# Mutating a nanobody against a helix-turn-helix regulator

The target, a helix-turn-helix transcriptional regulator from Comamonadaceae: MTPQQQKRIAKAVGALIARARAQTQMTQEDVAEALEVGAETVSRIERGMVPPTLARLFEFAELFGCRVDELLLEASNRSADQAAAIASQLAELNPDDRAMVANIVNQMATHLRAKKLQTKRQH

The starting nanobody: QVQLQESGGGLVQPGGSLRLSCAASGFNVGAASLGWFRQAPGKEREFVAASSPSGRSTNYADSVKGRFTISTDNAKNTVYLQMNSLNSGDTAVYYCAASRRLRYDLETEESYDYWGQGTQVTVSS

Folding the sequences together gives this model.
Amino acid sequence: MTPQQQKRIAKAVGALIARARAQTQMTQEDVAEALEVGAETVSRIERGMVPPTLARLFEFAELFGCRVDELLLEASNRSADQAAAIASQLAELNPDDRAMVANIVNQMATHLRAKKLQTKRQH
Amino acid sequence: QVQLQESGGGLVQPGGSLRLSCAASGFNVGAASLGWFRQAPGKEREFVAASSPSGRSTNYADSVKGRFTISTDNAKNTVYLQMNSLNSGDTAVYYCAASRRLRYDLETEESYDYWGQGTQVTVSS
């Protein structure tokens, strides 16, 4: 994945996190305290300056009371670009951590397919 | 400065209702992990009810399910425990508890950093 594609995805995910936070009426400072990070860290993630880790995404979802897929759904429209980004991140992990991440991605993909089928039926 | 202050306790007849309030200061209840615990005379303090941040997830002890409801009013920064169909087994000092950090085990006292002073609920004929 190119640096430009990475930046575009980080901005899309950050915007989804900011939208989810706004719906809960939490401030960035509230989130920072709950996740034990600096308020600047939350601000940078929401502005797309620093991509959140996968673990961080699950923490945001738990804190906001939403599904993780709601923080990812519109981040990219090209599955090949997303696959390349995931592969690049996985290459930096040891084998056990890669296996854990791959399992989580599979669970999320299964969940998103089920959600998409439900949304299609309602339209 | 984090503070929690319970109110609304008192004497009530069996089958009656009470609503406990816990006024919070120094943090946003909507972003906190929140709990209610109680301690009857001669017993260990026990879990009653909990709410995750944003209020999306709630938990109850089996002995109070269907009778008690935890809720929040974010505008008043206050946590409530609505207690219905009270019986003598509900007589206890009730404590409000909070953590400003994300917690996953809300039934455990150690998950909470801040505690109120308690309010007495007495159910008697």

The site is largely helical. It includes the target's acidic Asp30, Glu33, Glu36, Glu59 and Glu62, alongside nonpolar Met26, Ala34, Leu35, Leu63 and Phe64. Numbering runs sequentially along each chain, with no antibody scheme.

All structures and binding outcomes here are computed, not measured. Each trial mutates the parent, meaning the best design so far.

## R100K + L102V

In the binder's CDR3, Arg100 forms a salt bridge with target Glu33. Binder Leu102 packs against target Leu35, Glu59 and Glu62, and makes a backbone-to-backbone hydrogen bond with target Ala34. What do these mutations do to predicted affinity?

They lower it sharply, and no reliable pose emerges. Both look conservative, but lysine offers fewer hydrogen bonds than arginine, and valine may not reach the surface leucine covers.

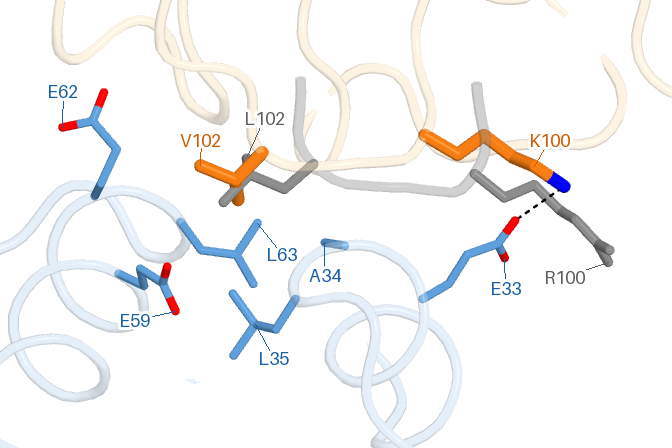
L102V and R100K near target Glu33, Ala34, Leu35, Glu59 and Glu62, with old side chains gray, new ones orange and target residues blue. Throughout, dashed lines are the polar contacts of just the one model drawn; only those that persist from model to model count as bonds in the text.

## S54F + Y104S

Binder Ser54, in CDR2, grazes target Thr24, Met26 and Leu63 through Gly65. Binder Tyr104, in CDR3, rests against target Glu62. Does predicted binding drop?

Yes, steeply, leaving no dependable pose. Losing the tyrosine ring may cost packing, or a rigid phenylalanine may fit poorly at 54.

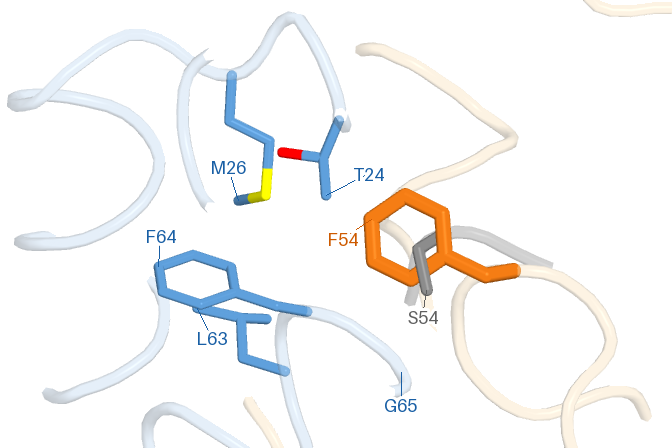
S54F beside target Thr24, Met26, Leu63, Phe64 and Gly65.

## R100L + Y104K

Binder Arg100 pairs with target Glu33, while binder Tyr104 leans on target Glu62. Is the predicted effect enhancing, neutral or detrimental?

Detrimental, and the binder's placement is uncertain. Leucine cannot form a salt bridge, and a new positive charge near target Glu62 apparently does not make up for what is removed.

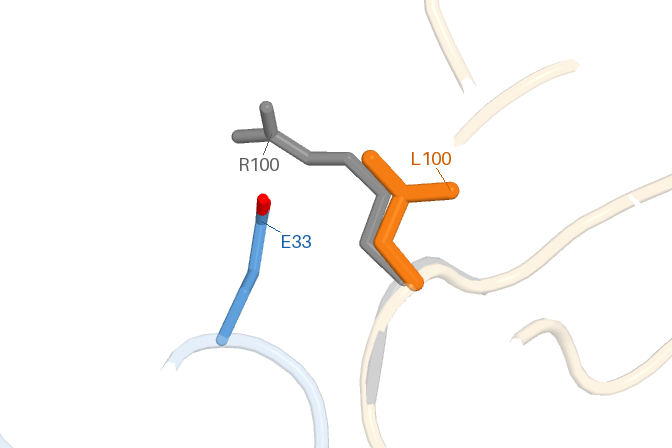
R100L beside target Glu33.

## N28K + R101E

Binder Asn28, in CDR1, hydrogen-bonds to target Asp30. Binder Arg101, in CDR3, forms a salt bridge with target Glu36. Is this variant a worse binder than the parent?

Yes, it is predicted to bind far worse, with no trustworthy pose. Glutamate at 101 would face target Glu33 and Glu36, so repulsion is plausible, though N28K may contribute.

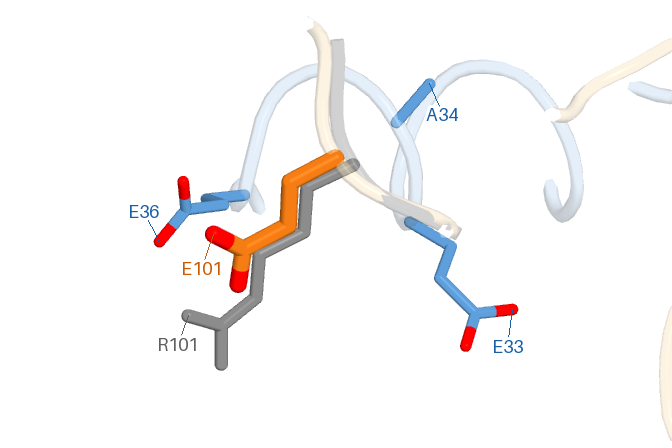
R101E, laid onto the parent's pose, near target Glu33, Ala34 and Glu36.

## A31L + R100Y

Binder Ala31, in CDR1, sits against target Met26 and Asp30, and binder Arg100 pairs with target Glu33. Would discarding this variant mean missing a better binder?

No, predicted binding declines greatly, and the model cannot settle on a pose. Tyrosine removes a favorable charge, while leucine may be too bulky for alanine's spot.

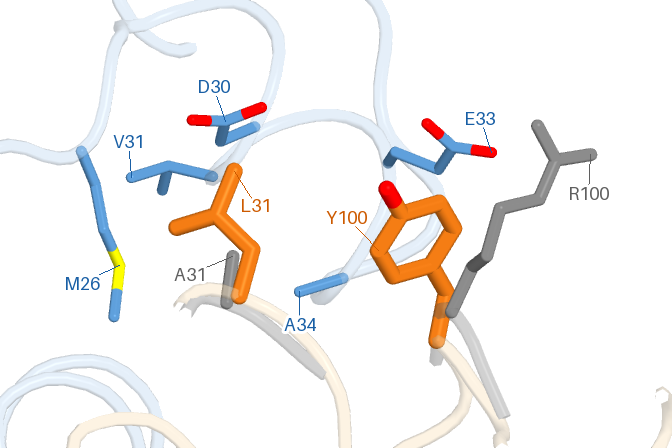
A31L and R100Y, laid onto the parent's pose, near target Met26, Asp30, Val31, Glu33 and Ala34.

## A31V + L102A

Binder Ala31 touches target Met26 and Asp30. Binder Leu102 lies against target Leu35, Glu59 and Glu62. Is this pair worth keeping for binding?

No, predicted binding falls a long way, without a credible pose. Alanine retains the backbone groups at 102 but little of the packing surface, which may matter as much as the added bulk at 31.

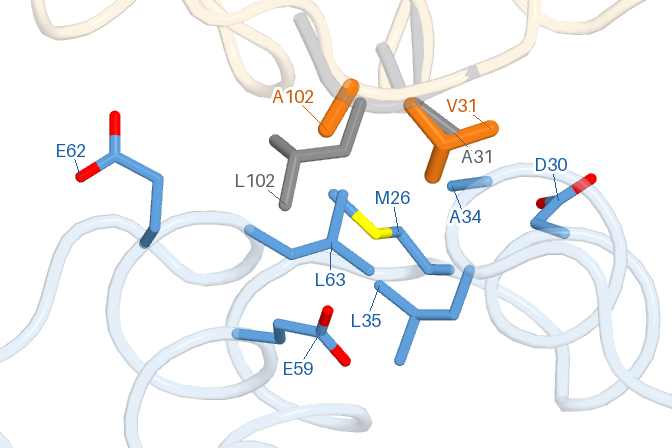
L102A and A31V, laid onto the parent's pose, near target Met26, Asp30, Ala34, Leu35, Glu59 and Glu62.

## R101K + L102V

Binder Arg101 pairs with target Glu36, and neighboring Leu102 holds target Ala34 through its backbone and Leu35 through packing. What happens to predicted affinity?

It falls sharply, and the pose is unresolved. Every shortening of Leu102 has accompanied a large loss, suggesting that its reach matters, although it is never mutated alone.

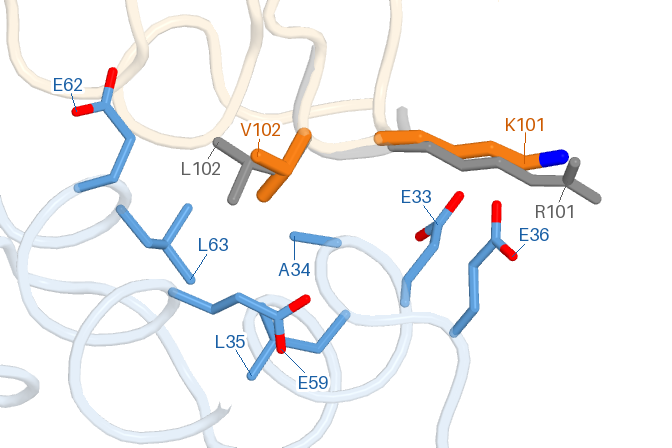
L102V and R101K near target Glu33, Ala34, Leu35, Glu36, Glu59 and Glu62.

## S54G + R101Y

Binder Ser54 lightly brushes the patch around target Leu63, and binder Arg101 bridges to target Glu36. Does predicted binding drop?

Yes, it drops, with no convincing pose. Glycine may loosen CDR2, and an aromatic ring may suit the target's glutamates less well than a flexible polar side chain.

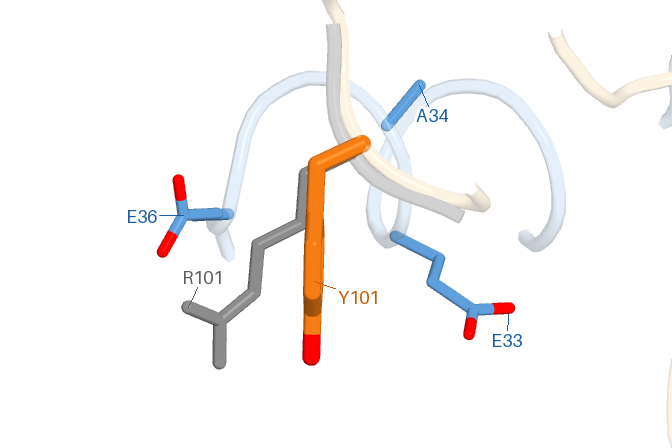
R101Y near target Glu33, Ala34 and Glu36.

## A31V + Y104G

Binder Ala31 meets target Met26 and Asp30, and binder Tyr104 covers target Glu62. Is the predicted effect enhancing, neutral or detrimental?

Detrimental, and no pose is well supported. All three replacements of Tyr104 have fared poorly, which fits a useful role for its ring, though each comes with a second mutation.

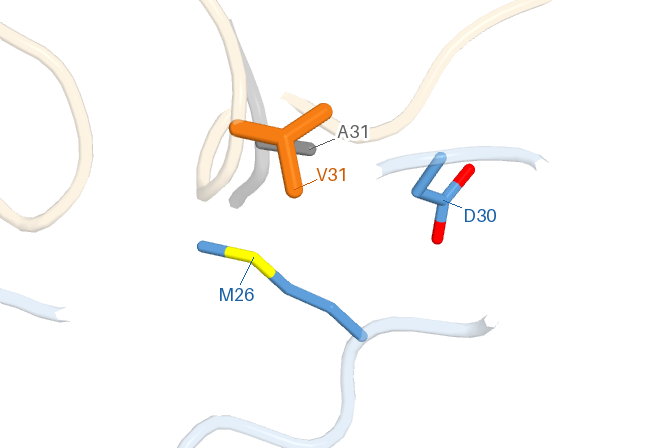
A31V beside target Met26 and Asp30.

## S99V + R101Q

Binder Ser99, in CDR3, has no stable target contact. Binder Arg101 makes its salt bridge with target Glu36. Is this variant a worse binder than the parent?

No, it is predicted to bind better and becomes the parent. Binder Gln101 hydrogen-bonds to target Glu33 and packs on Glu36, while binder Arg103 takes over the salt bridge. Binder Asn28 loses some packing against target Asp30.

The loop seems to engage both glutamates better this way. Binder Val99 still makes no lasting contact, but it could help by shaping the loop.

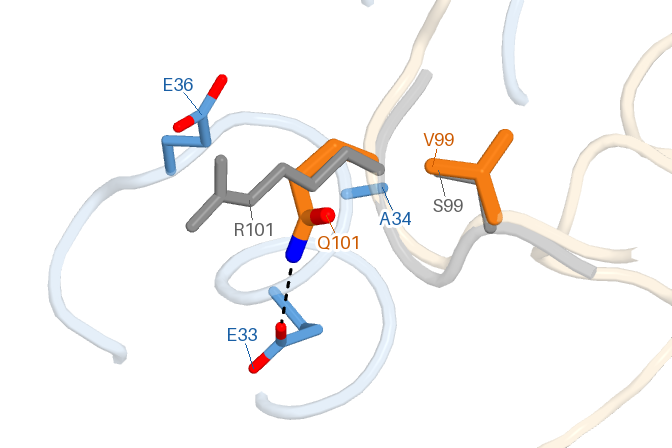
R101Q and S99V near target Glu33, Ala34 and Glu36.

## S54M + R56K

In this parent's CDR2, Ser54 hydrogen-bonds to the backbone of target Leu63. Binder Arg56 packs on target Gly65 and hydrogen-bonds to the backbone of Cys66. Would discarding this variant mean missing a better binder?

Yes, predicted binding improves, so both mutations carry forward. Binder Met54 packs against target Thr24, Met26 and Phe64, and binder Lys56 stays on target Gly65. Both hydrogen bonds go, as does binder Ala31's contact with target Asp30. Flexible methionine may compensate by molding to this largely nonpolar patch.

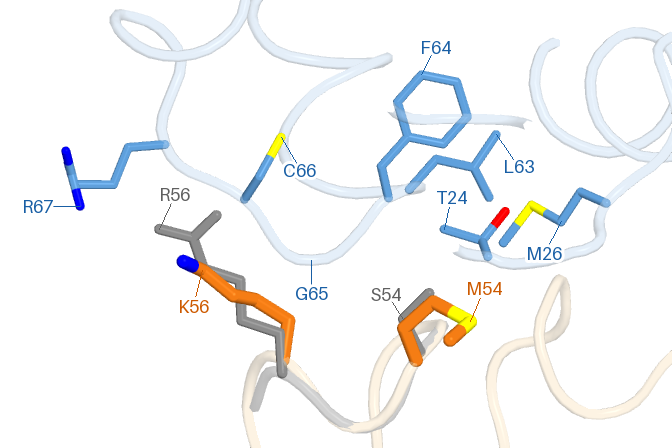
R56K and S54M near target Thr24, Met26, Leu63, Phe64, Gly65 and Cys66.

## G30A + S52R

Binder Gly30, in CDR1, only skims target Met26. Binder Ser52, in CDR2, similarly skims target Glu62. Is this pair worth keeping for binding?

No, predicted binding declines. Binder Ala30 adds little contact. Binder Arg52 forms a salt bridge with target Glu62, but binder Tyr104 loses its packing there. The new charge pair may displace a more useful interaction.

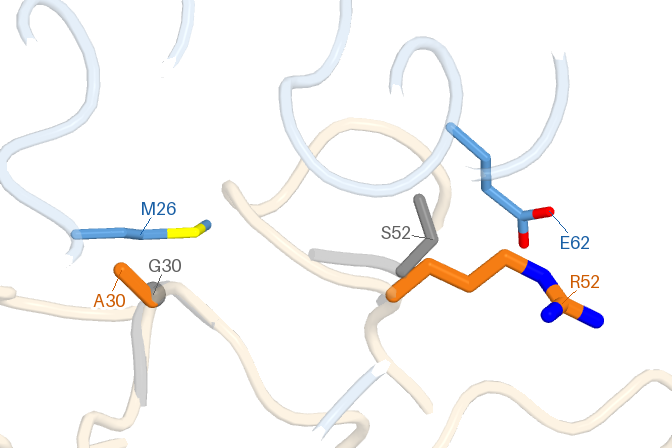
S52R and G30A near target Met26 and Glu62.

## A31L + K56T

Binder Ala31 now packs only on target Met26, and binder Lys56 lies against target Gly65. What do the mutations do to predicted affinity?

They lower it greatly, despite new contacts. Binder Leu31 reaches target Asp30 as well as Met26, binder Thr56 adds a hydrogen bond to target Glu62's backbone, and binder Gln101 meets target Ala34.

However, binder Asn28 loses its hydrogen bond to target Asp30, and binder Met54 leaves target Thr24 and Phe64. A larger residue at 31 may push its neighbors away, and threonine also removes a positive charge.

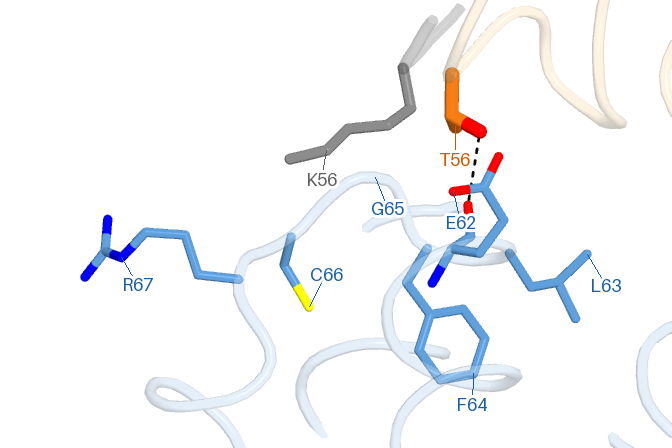
K56T near target Glu62, Leu63, Phe64, Gly65 and Cys66.

## N28H + K56A

Binder Asn28 hydrogen-bonds to target Asp30, and binder Lys56 rests on target Gly65. Does predicted binding drop?

Yes, it drops. Binder His28 touches target Asp30 without the hydrogen bond, and binder Ala56 still touches target Gly65. The missing bond, or the loss of positive charge against an acidic surface, could explain the decline.

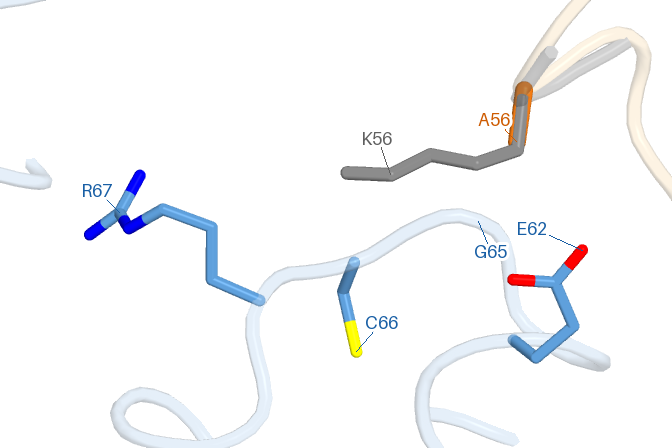
K56A near target Glu62, Gly65, Cys66 and Arg67.

## G30W + P53Y

Binder Gly30 makes faint contact with target Met26, while Pro53, in CDR2, packs on target Leu63. Is the predicted effect enhancing, neutral or detrimental?

Detrimental, and the pose shifts. Binder Trp30 meets target Gln25, binder Tyr53 covers target Met26, Ala34 and Leu63, and binder Ala31 regains target Asp30. But binder Asn28 loses its hydrogen bond, and binder Met54 comes off target Met26 and Phe64. The large rings seem to gain contact at their neighbors' expense.

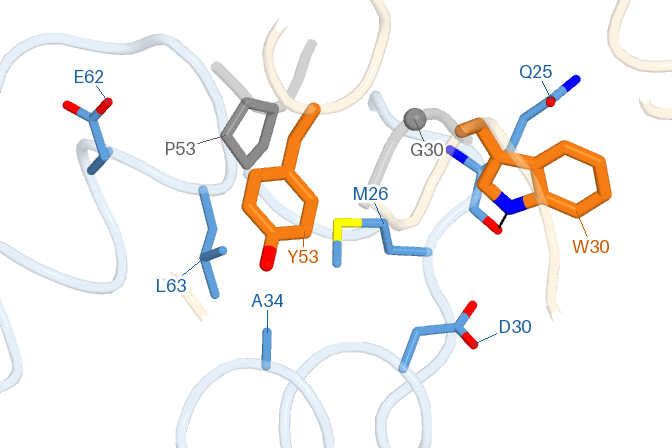
P53Y and G30W near target Gln25, Met26, Asp30, Ala34 and Leu63.

## G30N + M54S

Binder Gly30 hardly contacts target Met26, while binder Met54 packs on target Thr24, Met26 and Phe64. Is this variant a worse binder than the parent?

No, it is predicted to bind better, and both mutations are kept. Binder Asn30 hydrogen-bonds to the backbone of target Thr24. The restored binder Ser54 bonds to target Leu63's backbone and packs on Phe64.

Binder Asn28 gains a hydrogen bond to target Gln25's backbone, and binder Lys56 gains a salt bridge with target Glu62, although binder Arg100 loses its bridge with target Glu33. The added polar contacts plausibly outweigh methionine's packing, but neither mutation can be credited alone.

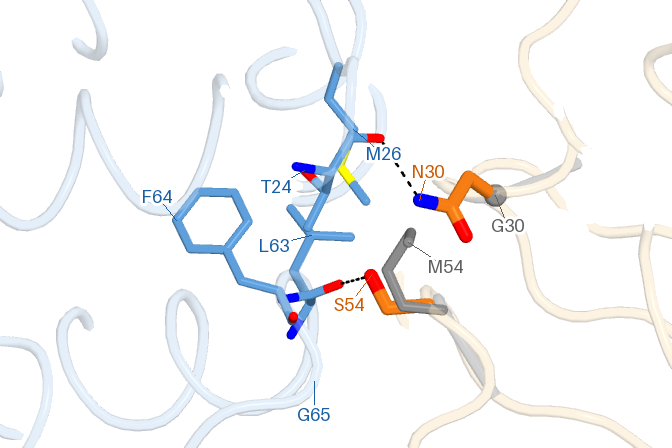
M54S and G30N near target Thr24, Met26, Leu63, Phe64 and Gly65.

## The resulting design

The best design overall carries G30N + R56K + S99V + R101Q: QVQLQESGGGLVQPGGSLRLSCAASGFNVNAASLGWFRQAPGKEREFVAASSPSGKSTNYADSVKGRFTISTDNAKNTVYLQMNSLNSGDTAVYYCAAVRQLRYDLETEESYDYWGQGTQVTVSS

It is predicted to bind far better than the start, with moderate confidence in the modelled interface.

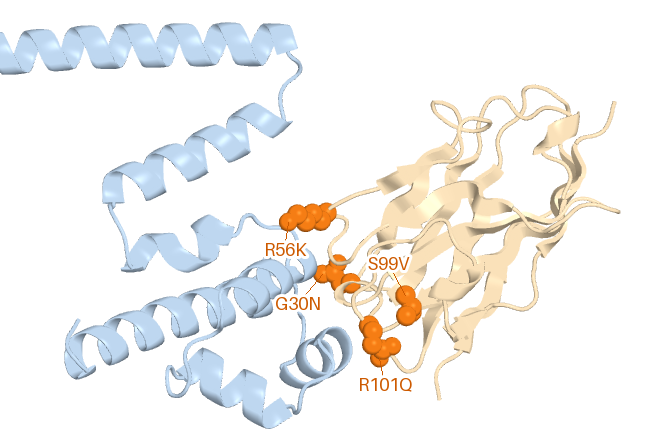
The final complex, with the target pale blue, the binder pale orange and side chains that differ from the start as orange spheres.

## What this target wants

Because the mutations come in pairs, these preferences are inferences. In CDR3, the predictions favor Leu102 against target Leu35, Glu59 and Glu62, with its backbone bonded to target Ala34, and Tyr104 against target Glu62. They favor binder Arg100, Gln101 and Arg103 around target Glu33 and Glu36, with Val99 beside them.

In CDR1, they favor hydrogen-bonding asparagines at 28 and 30, facing target Thr24, Gln25 and Asp30, and a small Ala31 against target Met26. In CDR2, they favor compact Pro53 on target Leu63 and a basic residue at 56, near target Glu62 and Gly65. Position 54 accepts methionine or serine, with serine accompanying Asn30 in the best design.

The predictions disfavor shortening binder Leu102, replacing Arg100 or Tyr104, enlarging Ala31, putting an acid at 101 and crowding positions 30 and 53 with large rings. On this target, new contacts are predicted to be a poor bargain when they disrupt too much of the surrounding fit.